# Mutating a minibinder against a phage tail protein

The target is a phage tail protein from Phycisphaerales, possibly just one domain of it: MASSYKGLDLFGSGPHRFSQGLAGLAIEPRWRVTGNSTDTGTLPLGDLEPEVVVTGRLVASTEAALWTLRRAIADLAVLSAGAGVLVDHFGHSYADMWLIEYAEADRVDSGRVWSIGYTARFRDFETL

We start from this 64-residue minibinder: PPSDEEFERYLLENYFDDFLQFAKVAAEAEGKYSEEEFMEALQDPEWYQEIMQEFMDWWREIEQ

Folding the sequences together gives this model.
Amino acid sequence: MASSYKGLDLFGSGPHRFSQGLAGLAIEPRWRVTGNSTDTGTLPLGDLEPEVVVTGRLVASTEAALWTLRRAIADLAVLSAGAGVLVDHFGHSYADMWLIEYAEADRVDSGRVWSIGYTARFRDFETL
Amino acid sequence: PPSDEEFERYLLENYFDDFLQFAKVAAEAEGKYSEEEFMEALQDPEWYQEIMQEFMDWWREIEQ
Repeated sequence: MASSYKGLDLFGSGPHRFSQGLAGLAIEPRWRVTGNSTDTGTLPLGDLEPEVVVTGRLVASTEAALWTLRRAIADLAVLSAGAGVLVDHFGHSYADMWLIEYAEADRVDSGRVWSIGYTARFRDFETL
Repeated sequence: PPSDEEFERYLLENYFDDFLQFAKVAAEAEGKYSEEEFMEALQDPEWYQEIMQEFMDWWREIEQ
């Protein structure tokens, strides 16, 4: 089944996989929070929001079509685009995900098809 | 590491729709835009093997 973000097929032109990013607790040494070097121990500051990472390759028949695929993702990595639903190959749904990072490989490959590797990171966070 | 035959089976079992989309893009790159032309390309064993090999190579790259 096809993956999607905000109901858009952003990644399906080529191979892509979903993985879990960082998870756990946000913590600080007690002395860093209090400013007293003799304070020992660790303070929990809260949970880290789940991070989902998509690693893949965009593929298109022409360079212009590849550029369109690249822009479709990159233009969503802005605050004004807002959060949306991310769905993986198996129908696992992640609500309220922000595209917080989109990074492309160094070069575009050309041959039978045009392609580029990328990483996209999603996180569920609250805006103030 | 899985053999090519094992990996091909895994991809077809788990990522068949992804493979079809990739194959369609490859056919379009060769000027084959119709459903009939695409189906004919998929039935060509040499073409199929080239496309599947490219798909496996890219998948192996991203799984590392």

The site on the target combines strand residues, including His16, Arg17, Arg57 and Val59, with loop residues such as Gly12, Pro15, His89 and Arg112. The binder meets it with its first and third helices. Nothing here has been made or tested; structures and outcomes alike are computed.

## Round 1: Q21Y and I62Q

The binder's Gln21 hydrogen-bonds to the backbone of the target's Gly12, while its Ile62 rests against the target's Pro15, His16, Arg17 and Gly56. The predicted consequence of Q21Y with I62Q is greatly weakened binding. The variant has no reliable pose to inspect. Putting a polar amide in isoleucine's packed position may be costly, but either mutation could be responsible.

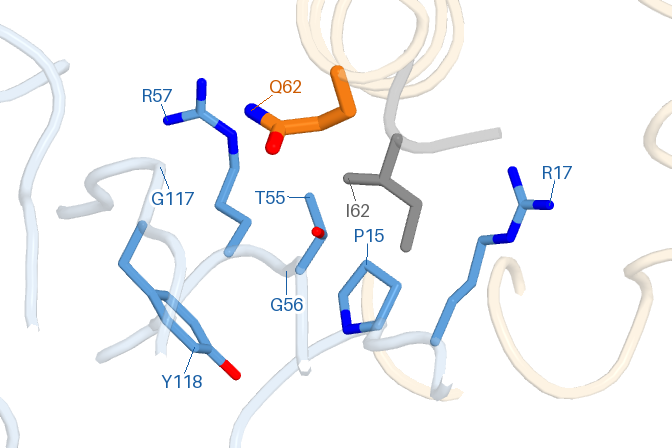
I62Q near the target's Pro15, Arg17 and Gly56, with the old side chain gray, the new one orange and target residues blue. Only one of the repeated predictions is pictured each time, with dashes for its possible hydrogen bonds; the discussion ignores those that don't recur across predictions.

## Round 2: E28D and E63Q

The binder's Glu28 and Glu63 only graze the target's Ser61 and Arg17, respectively. Carrying E28D and E63Q, the binder is expected to attach about as firmly as before. Both replacements remain peripheral, which probably explains the indifference. We keep the starting design.

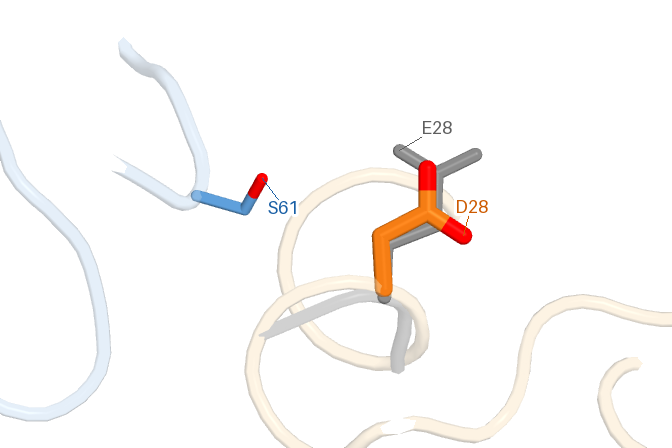
E28D beside the target's Ser61.

## Round 3: V25T, I51V and E63L

The binder's Val25 sits on the target's Val59, Ala60 and Ser61, Ile51 leans on the target's Arg112, and Glu63 skims its Arg17. This variant should, by prediction, bind far more tightly than the best design so far. Thr25 retains valine's branched shape and also reaches the target's Val113, as does the binder's Phe22. Val51 and Leu63 touch much what their predecessors did. A closer fit of the first helix may help, though no single mutation can take the credit. All three carry forward.

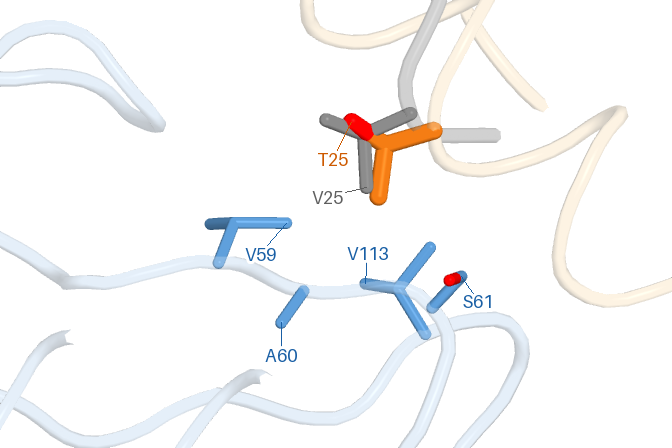
V25T among the target's Val59, Ala60, Ser61 and Val113.

## Round 4: D18E, F22D and A26G

The binder's Asp18 brushes the target's His89, Phe22 covers the target's Val59 and Val113, and Ala26 meets its Arg112. When introduced together, these mutations severely impair predicted binding. No dependable pose emerges. A carboxylate against valines is poor chemistry, and glycine may loosen the helix as well.

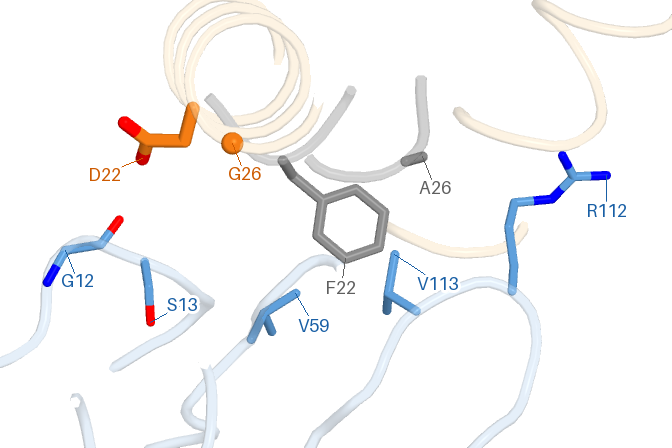
F22D and A26G overlaid on the earlier design's pose, near the target's Val59, Arg112 and Val113.

## Round 5: W59F

The binder's Trp59 lies against the target's Pro15 and His16. Applied here, W59F is predicted to be detrimental to binding. Phenylalanine keeps the proline contact but loses the histidine, suggesting that it takes tryptophan's larger ring system to span both.

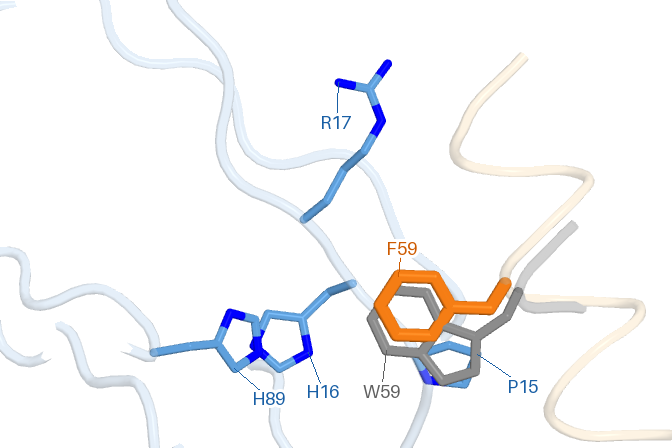
W59F with the target's Pro15, His16, Arg17 and His89.

## Round 6: D18E

Now the binder's Asp18, in light contact with the target's His89, changes alone. So, the D18E variant versus the best design so far: their predicted binding is about the same. Glu18 merely grazes the target's Met1. We keep aspartate, and can infer that F22D, A26G or both caused the loss in round 4.

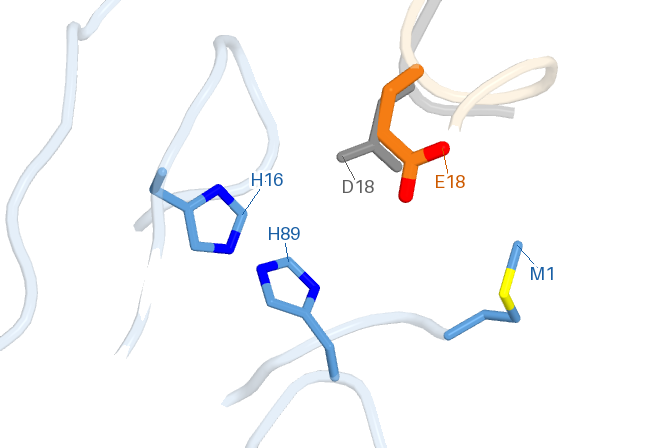
D18E with the target's Met1, His16 and His89.

## Round 7: V51T

The binder's Val51 presses on the target's Arg112. The computed consequence of V51T is essentially preserved binding. Threonine hydrogen-bonds to the arginine, and the binder's Glu54 gains a salt bridge to it while Glu50 loses one. These exchanges may simply cancel out. Valine stays.

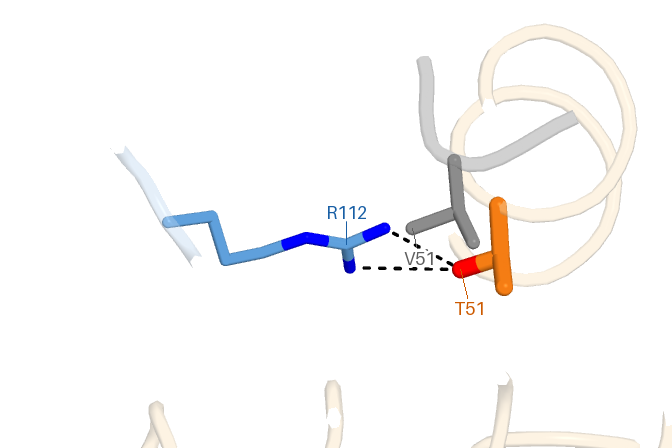
V51T beside the target's Arg112.

## Round 8: E50D and I62E

The binder's Glu50 forms a salt bridge with the target's Arg112. Ile62 nestles against the target's His16, Arg17, Thr55 and Gly56, with a backbone hydrogen bond to Arg17. Carrying E50D and I62E, the binder is expected to attach much less firmly. Asp50 keeps the bridge, but Glu62 hardly touches its neighbors, and the binder's Glu61 loses its bridge to the target's Arg57. Position 62 is the likelier cause: despite the nearby arginines, it seems to need nonpolar packing.

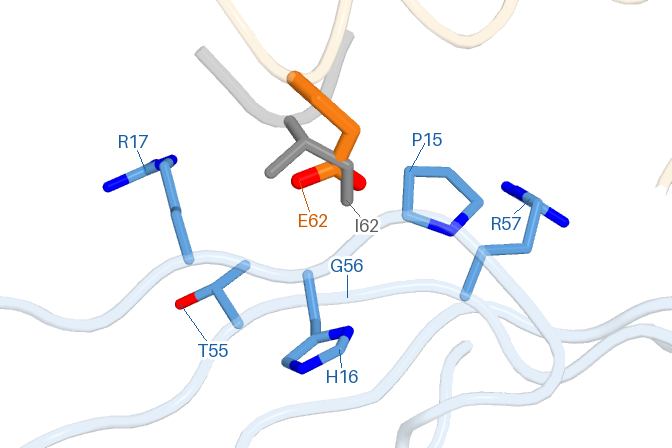
I62E with the target's His16, Arg17, Thr55, Gly56 and Arg57.

## Round 9: A26D

The binder's Ala26 tucks against the target's Arg112. The A26D variant should bind less tightly in the model than the best design so far. Yet aspartate makes a salt bridge to Arg112 and reaches the target's Val113. The binder's Phe22 meanwhile loses Val113, and its Val51 loses Arg112. Crowding, or the cost of partly burying a charge, may outweigh the new ion pair.

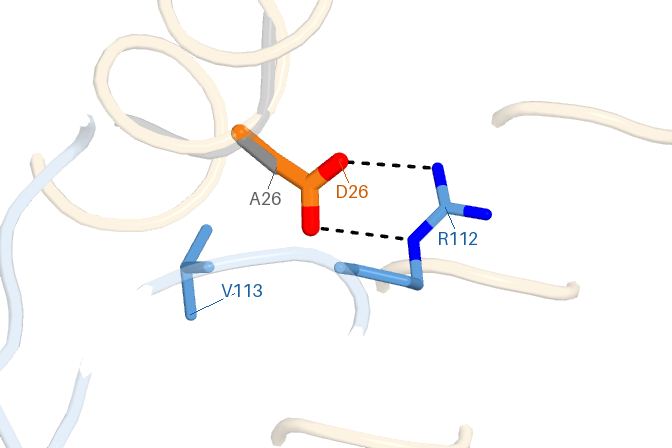
A26D beside the target's Arg112 and Val113.

## Round 10: T25Y and E54I

The binder's Thr25 fits against the target's Val59, Ala60, Ser61 and Val113, while Glu54 lightly touches the target's Arg112 and Val113. When introduced into this binder, T25Y and E54I impair predicted binding. Ile54 settles on Arg112, but Tyr25 lies toward the target's Ser13, keeping only Val59 of the old partners. The ring may be too large for threonine's niche.

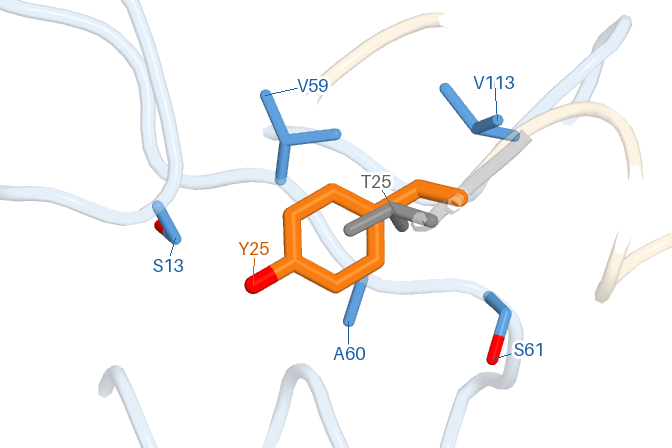
T25Y with the target's Ser13, Val59, Ala60, Ser61 and Val113.

## Round 11: Y15N, E61W and I62W

The binder's Tyr15 skims the target's His89, Glu61 pairs with the target's Arg57, and Ile62 occupies the patch around its Gly56. Applied together, these mutations are predicted to be highly detrimental to binding. Asn15 has no consistent partner, and Trp61 gives up the salt bridge. Trp62 still covers the patch but lacks the backbone hydrogen bond to the target's Arg17. Any of these losses could contribute.

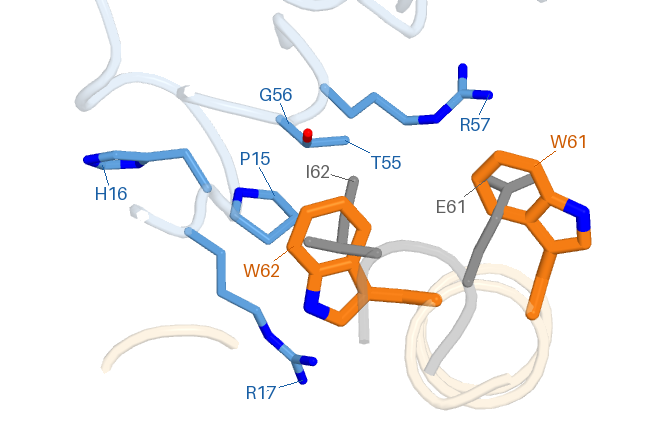
I62W and E61W with the target's His16, Arg17, Thr55, Gly56 and Arg57.

## Round 12: E28M and F55K

The binder's Glu28 is at the fringe by the target's Ser61, and Phe55 rests on the target's Pro15. So, this variant versus the best design so far: it is predicted to bind far more weakly. Its placement is too uncertain to interpret. Since position 28 has tolerated a change before, I suspect lysine, whose charged, flexible chain is a poor substitute for a ring against proline.

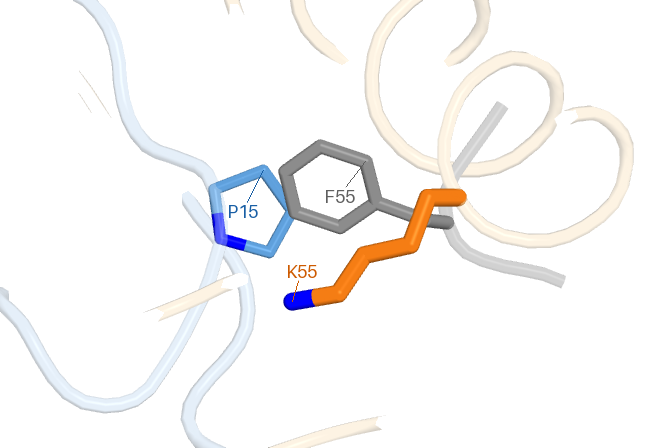
F55K beside the target's Pro15.

## Round 13: Q21Y, E28N and E54D

The binder's Gln21 hydrogen-bonds to the target's Gly12 backbone, while Glu28 and Glu54 lightly touch the target's Ser61 and Arg112, respectively. The predicted consequence of these mutations is roughly unchanged binding, and none is kept. Tyr21 trades the hydrogen bond for packing on the target's Ser13, Asn28 stays peripheral, and Asp54 bridges to Arg112. Tyrosine's acceptability here points toward I62Q as the problem in round 1.

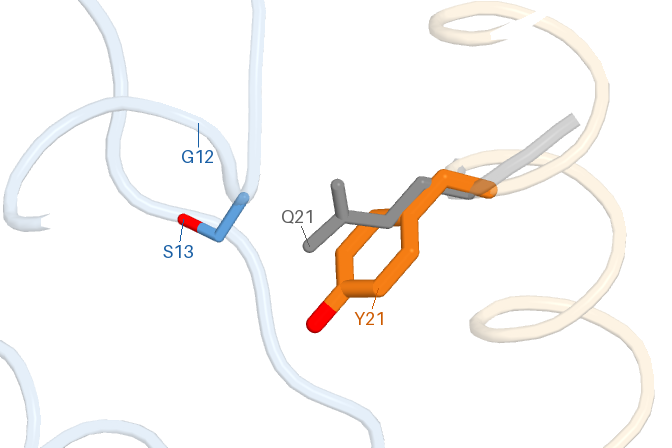
Q21Y beside the target's Gly12 and Ser13.

## Round 14: T25V and E61D

The binder's Thr25 lies on the target's Val59 to Ser61 and Val113, and Glu61 pairs with the target's Arg57. Carrying T25V and E61D, the binder is expected to attach less firmly. Valine keeps all of threonine's partners, whereas Asp61 makes no lasting contact. Aspartate is probably too short for the salt bridge, although losing threonine's hydroxyl could also matter.

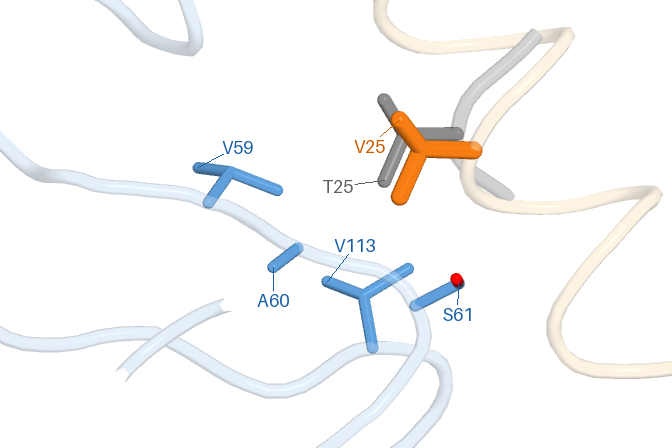
T25V among the target's Val59, Ala60, Ser61 and Val113.

## Round 15: E30K, F55R and Q64M

The binder's Glu30 bridges to the target's Arg112, Phe55 sits on the target's Pro15, and Gln64 grazes its Arg17. This variant should, by prediction, bind far less tightly than the best design so far. It yields no trustworthy pose. Lys30 would face a like charge, and Arg55 would replace a ring with a cation; either might be enough.

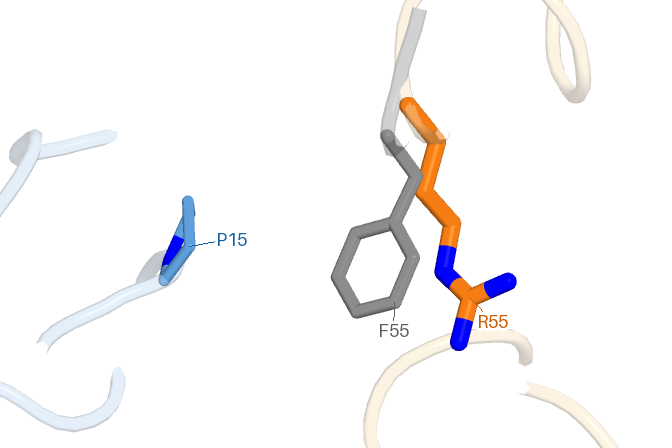
F55R beside the target's Pro15.

## Round 16: F55Y

Here the binder's Phe55, against the target's Pro15, changes alone. When introduced into this binder, F55Y improves predicted binding. Tyrosine preserves the ring against proline. Elsewhere, the binder's Asp18 gains a hydrogen bond to the target's His89, and its Glu54 bridges to the target's Arg112. The hydroxyl shows no new partner, so the contacts don't fully explain the gain. Tyr55 carries forward.

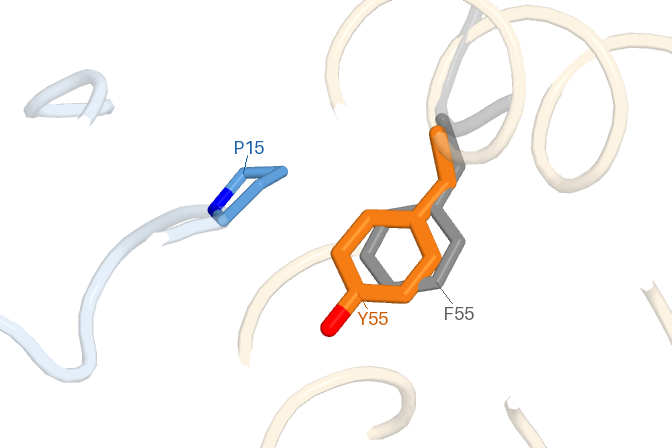
F55Y beside the target's Pro15.

## Round 17: W59M

The binder's Trp59 still spans the target's Pro15 and His16. Applied here, W59M is predicted to be strongly detrimental to binding. Like phenylalanine, methionine holds only Pro15, and the binder's Tyr15 and Asp18 also lose the target's His89. Hydrophobicity alone seems insufficient; the broad, flat indole appears to matter.

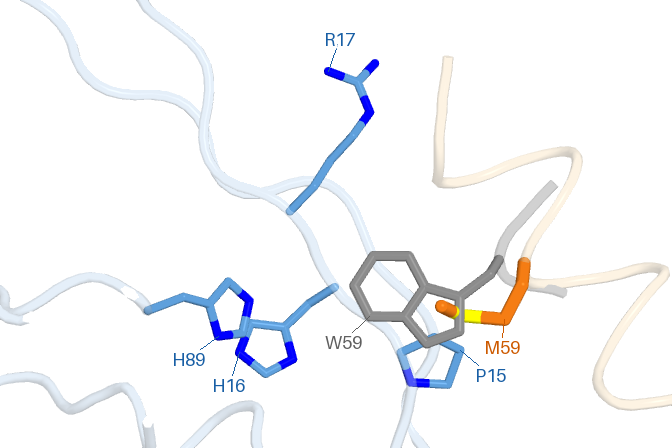
W59M with the target's Pro15, His16, Arg17 and His89.

## Round 18: Y15L, W47Y and E54R

The binder's Tyr15 leans on the target's His89. Trp47 brushes the target's Arg112, with which Glu54 forms a salt bridge. So, this variant versus the best design so far: predicted binding is much weaker. No credible pose is available. Repulsion between the new arginine and Arg112 is plausible, but the two aromatic substitutions may share the blame.

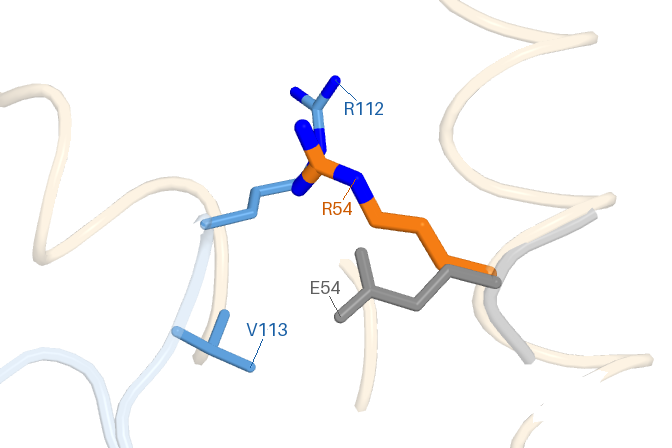
E54R overlaid on the earlier design's pose, near the target's Arg112 and Val113.

## Round 19: Q21R and W58M

The binder's Gln21 now rests on the target's Ser13, and Trp58 on the target's Arg57 and Asp109. The predicted consequence of Q21R with W58M is strengthened binding. Arg21 reaches the target's Asp9 for a salt bridge, hydrogen-bonds to the Gly12 backbone, and lies along Gly12 and Ser13. Met58 fits against the target's Pro15, Arg57 and Val59. Arginine's reach and methionine's flexibility could each help, and we keep both.

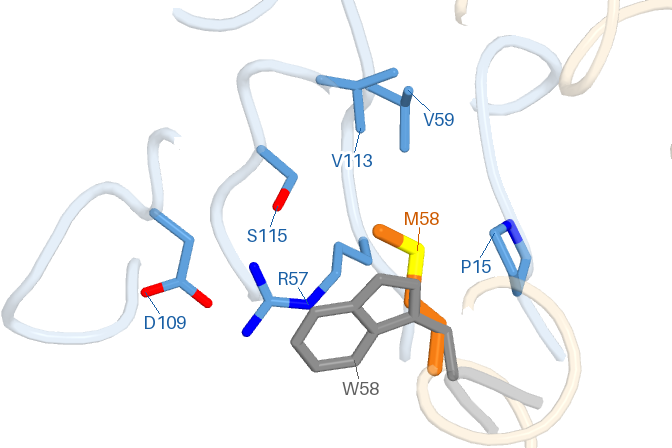
W58M with the target's Pro15, Arg57, Val59, Asp109, Val113 and Ser115.

## The resulting design

The best design overall carries Q21R, V25T, I51V, F55Y, W58M and E63L. It is predicted to bind far better than the starting binder, with a confidently modelled interface.

Its sequence is: PPSDEEFERYLLENYFDDFLRFAKTAAEAEGKYSEEEFMEALQDPEWYQEVMQEYMDMWREILQ

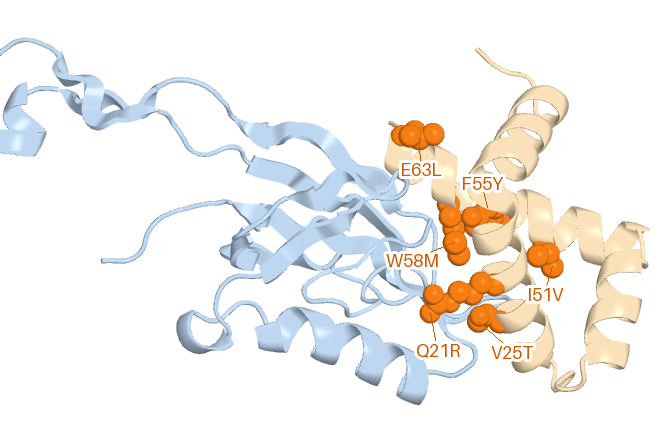
The final complex, with the target pale blue, the binder pale orange and side chains that differ from the start as orange spheres.

## What this target wants

The predictions favor close, largely nonpolar packing around the target's Pro15 and His16. On the binder, that means tyrosine at 55, tryptophan at 59 and isoleucine at 62, with methionine fitting at 58. Trp59 has the firmest support, since both smaller replacements lower predicted binding on their own. Against the target's Val59 and Val113, the favored arrangement is an aromatic ring at binder position 22 and a compact threonine at 25, with alanine next door at 26.

Around that packing, the predictions favor complementary charges: binder glutamates at 30 and 50 for the target's Arg112, a full-length glutamate at 61 for its Arg57, and arginine at 21 for its Asp9. Binder positions 18, 28 and 51 tolerate modest changes.

They disfavor charges at binder positions 22, 55 and 62, bulk at 25, and positive residues facing the target's Arg112, though that evidence comes from combined mutations. Avoid aspartate at 26 too: even with a new salt bridge, it lowers predicted binding.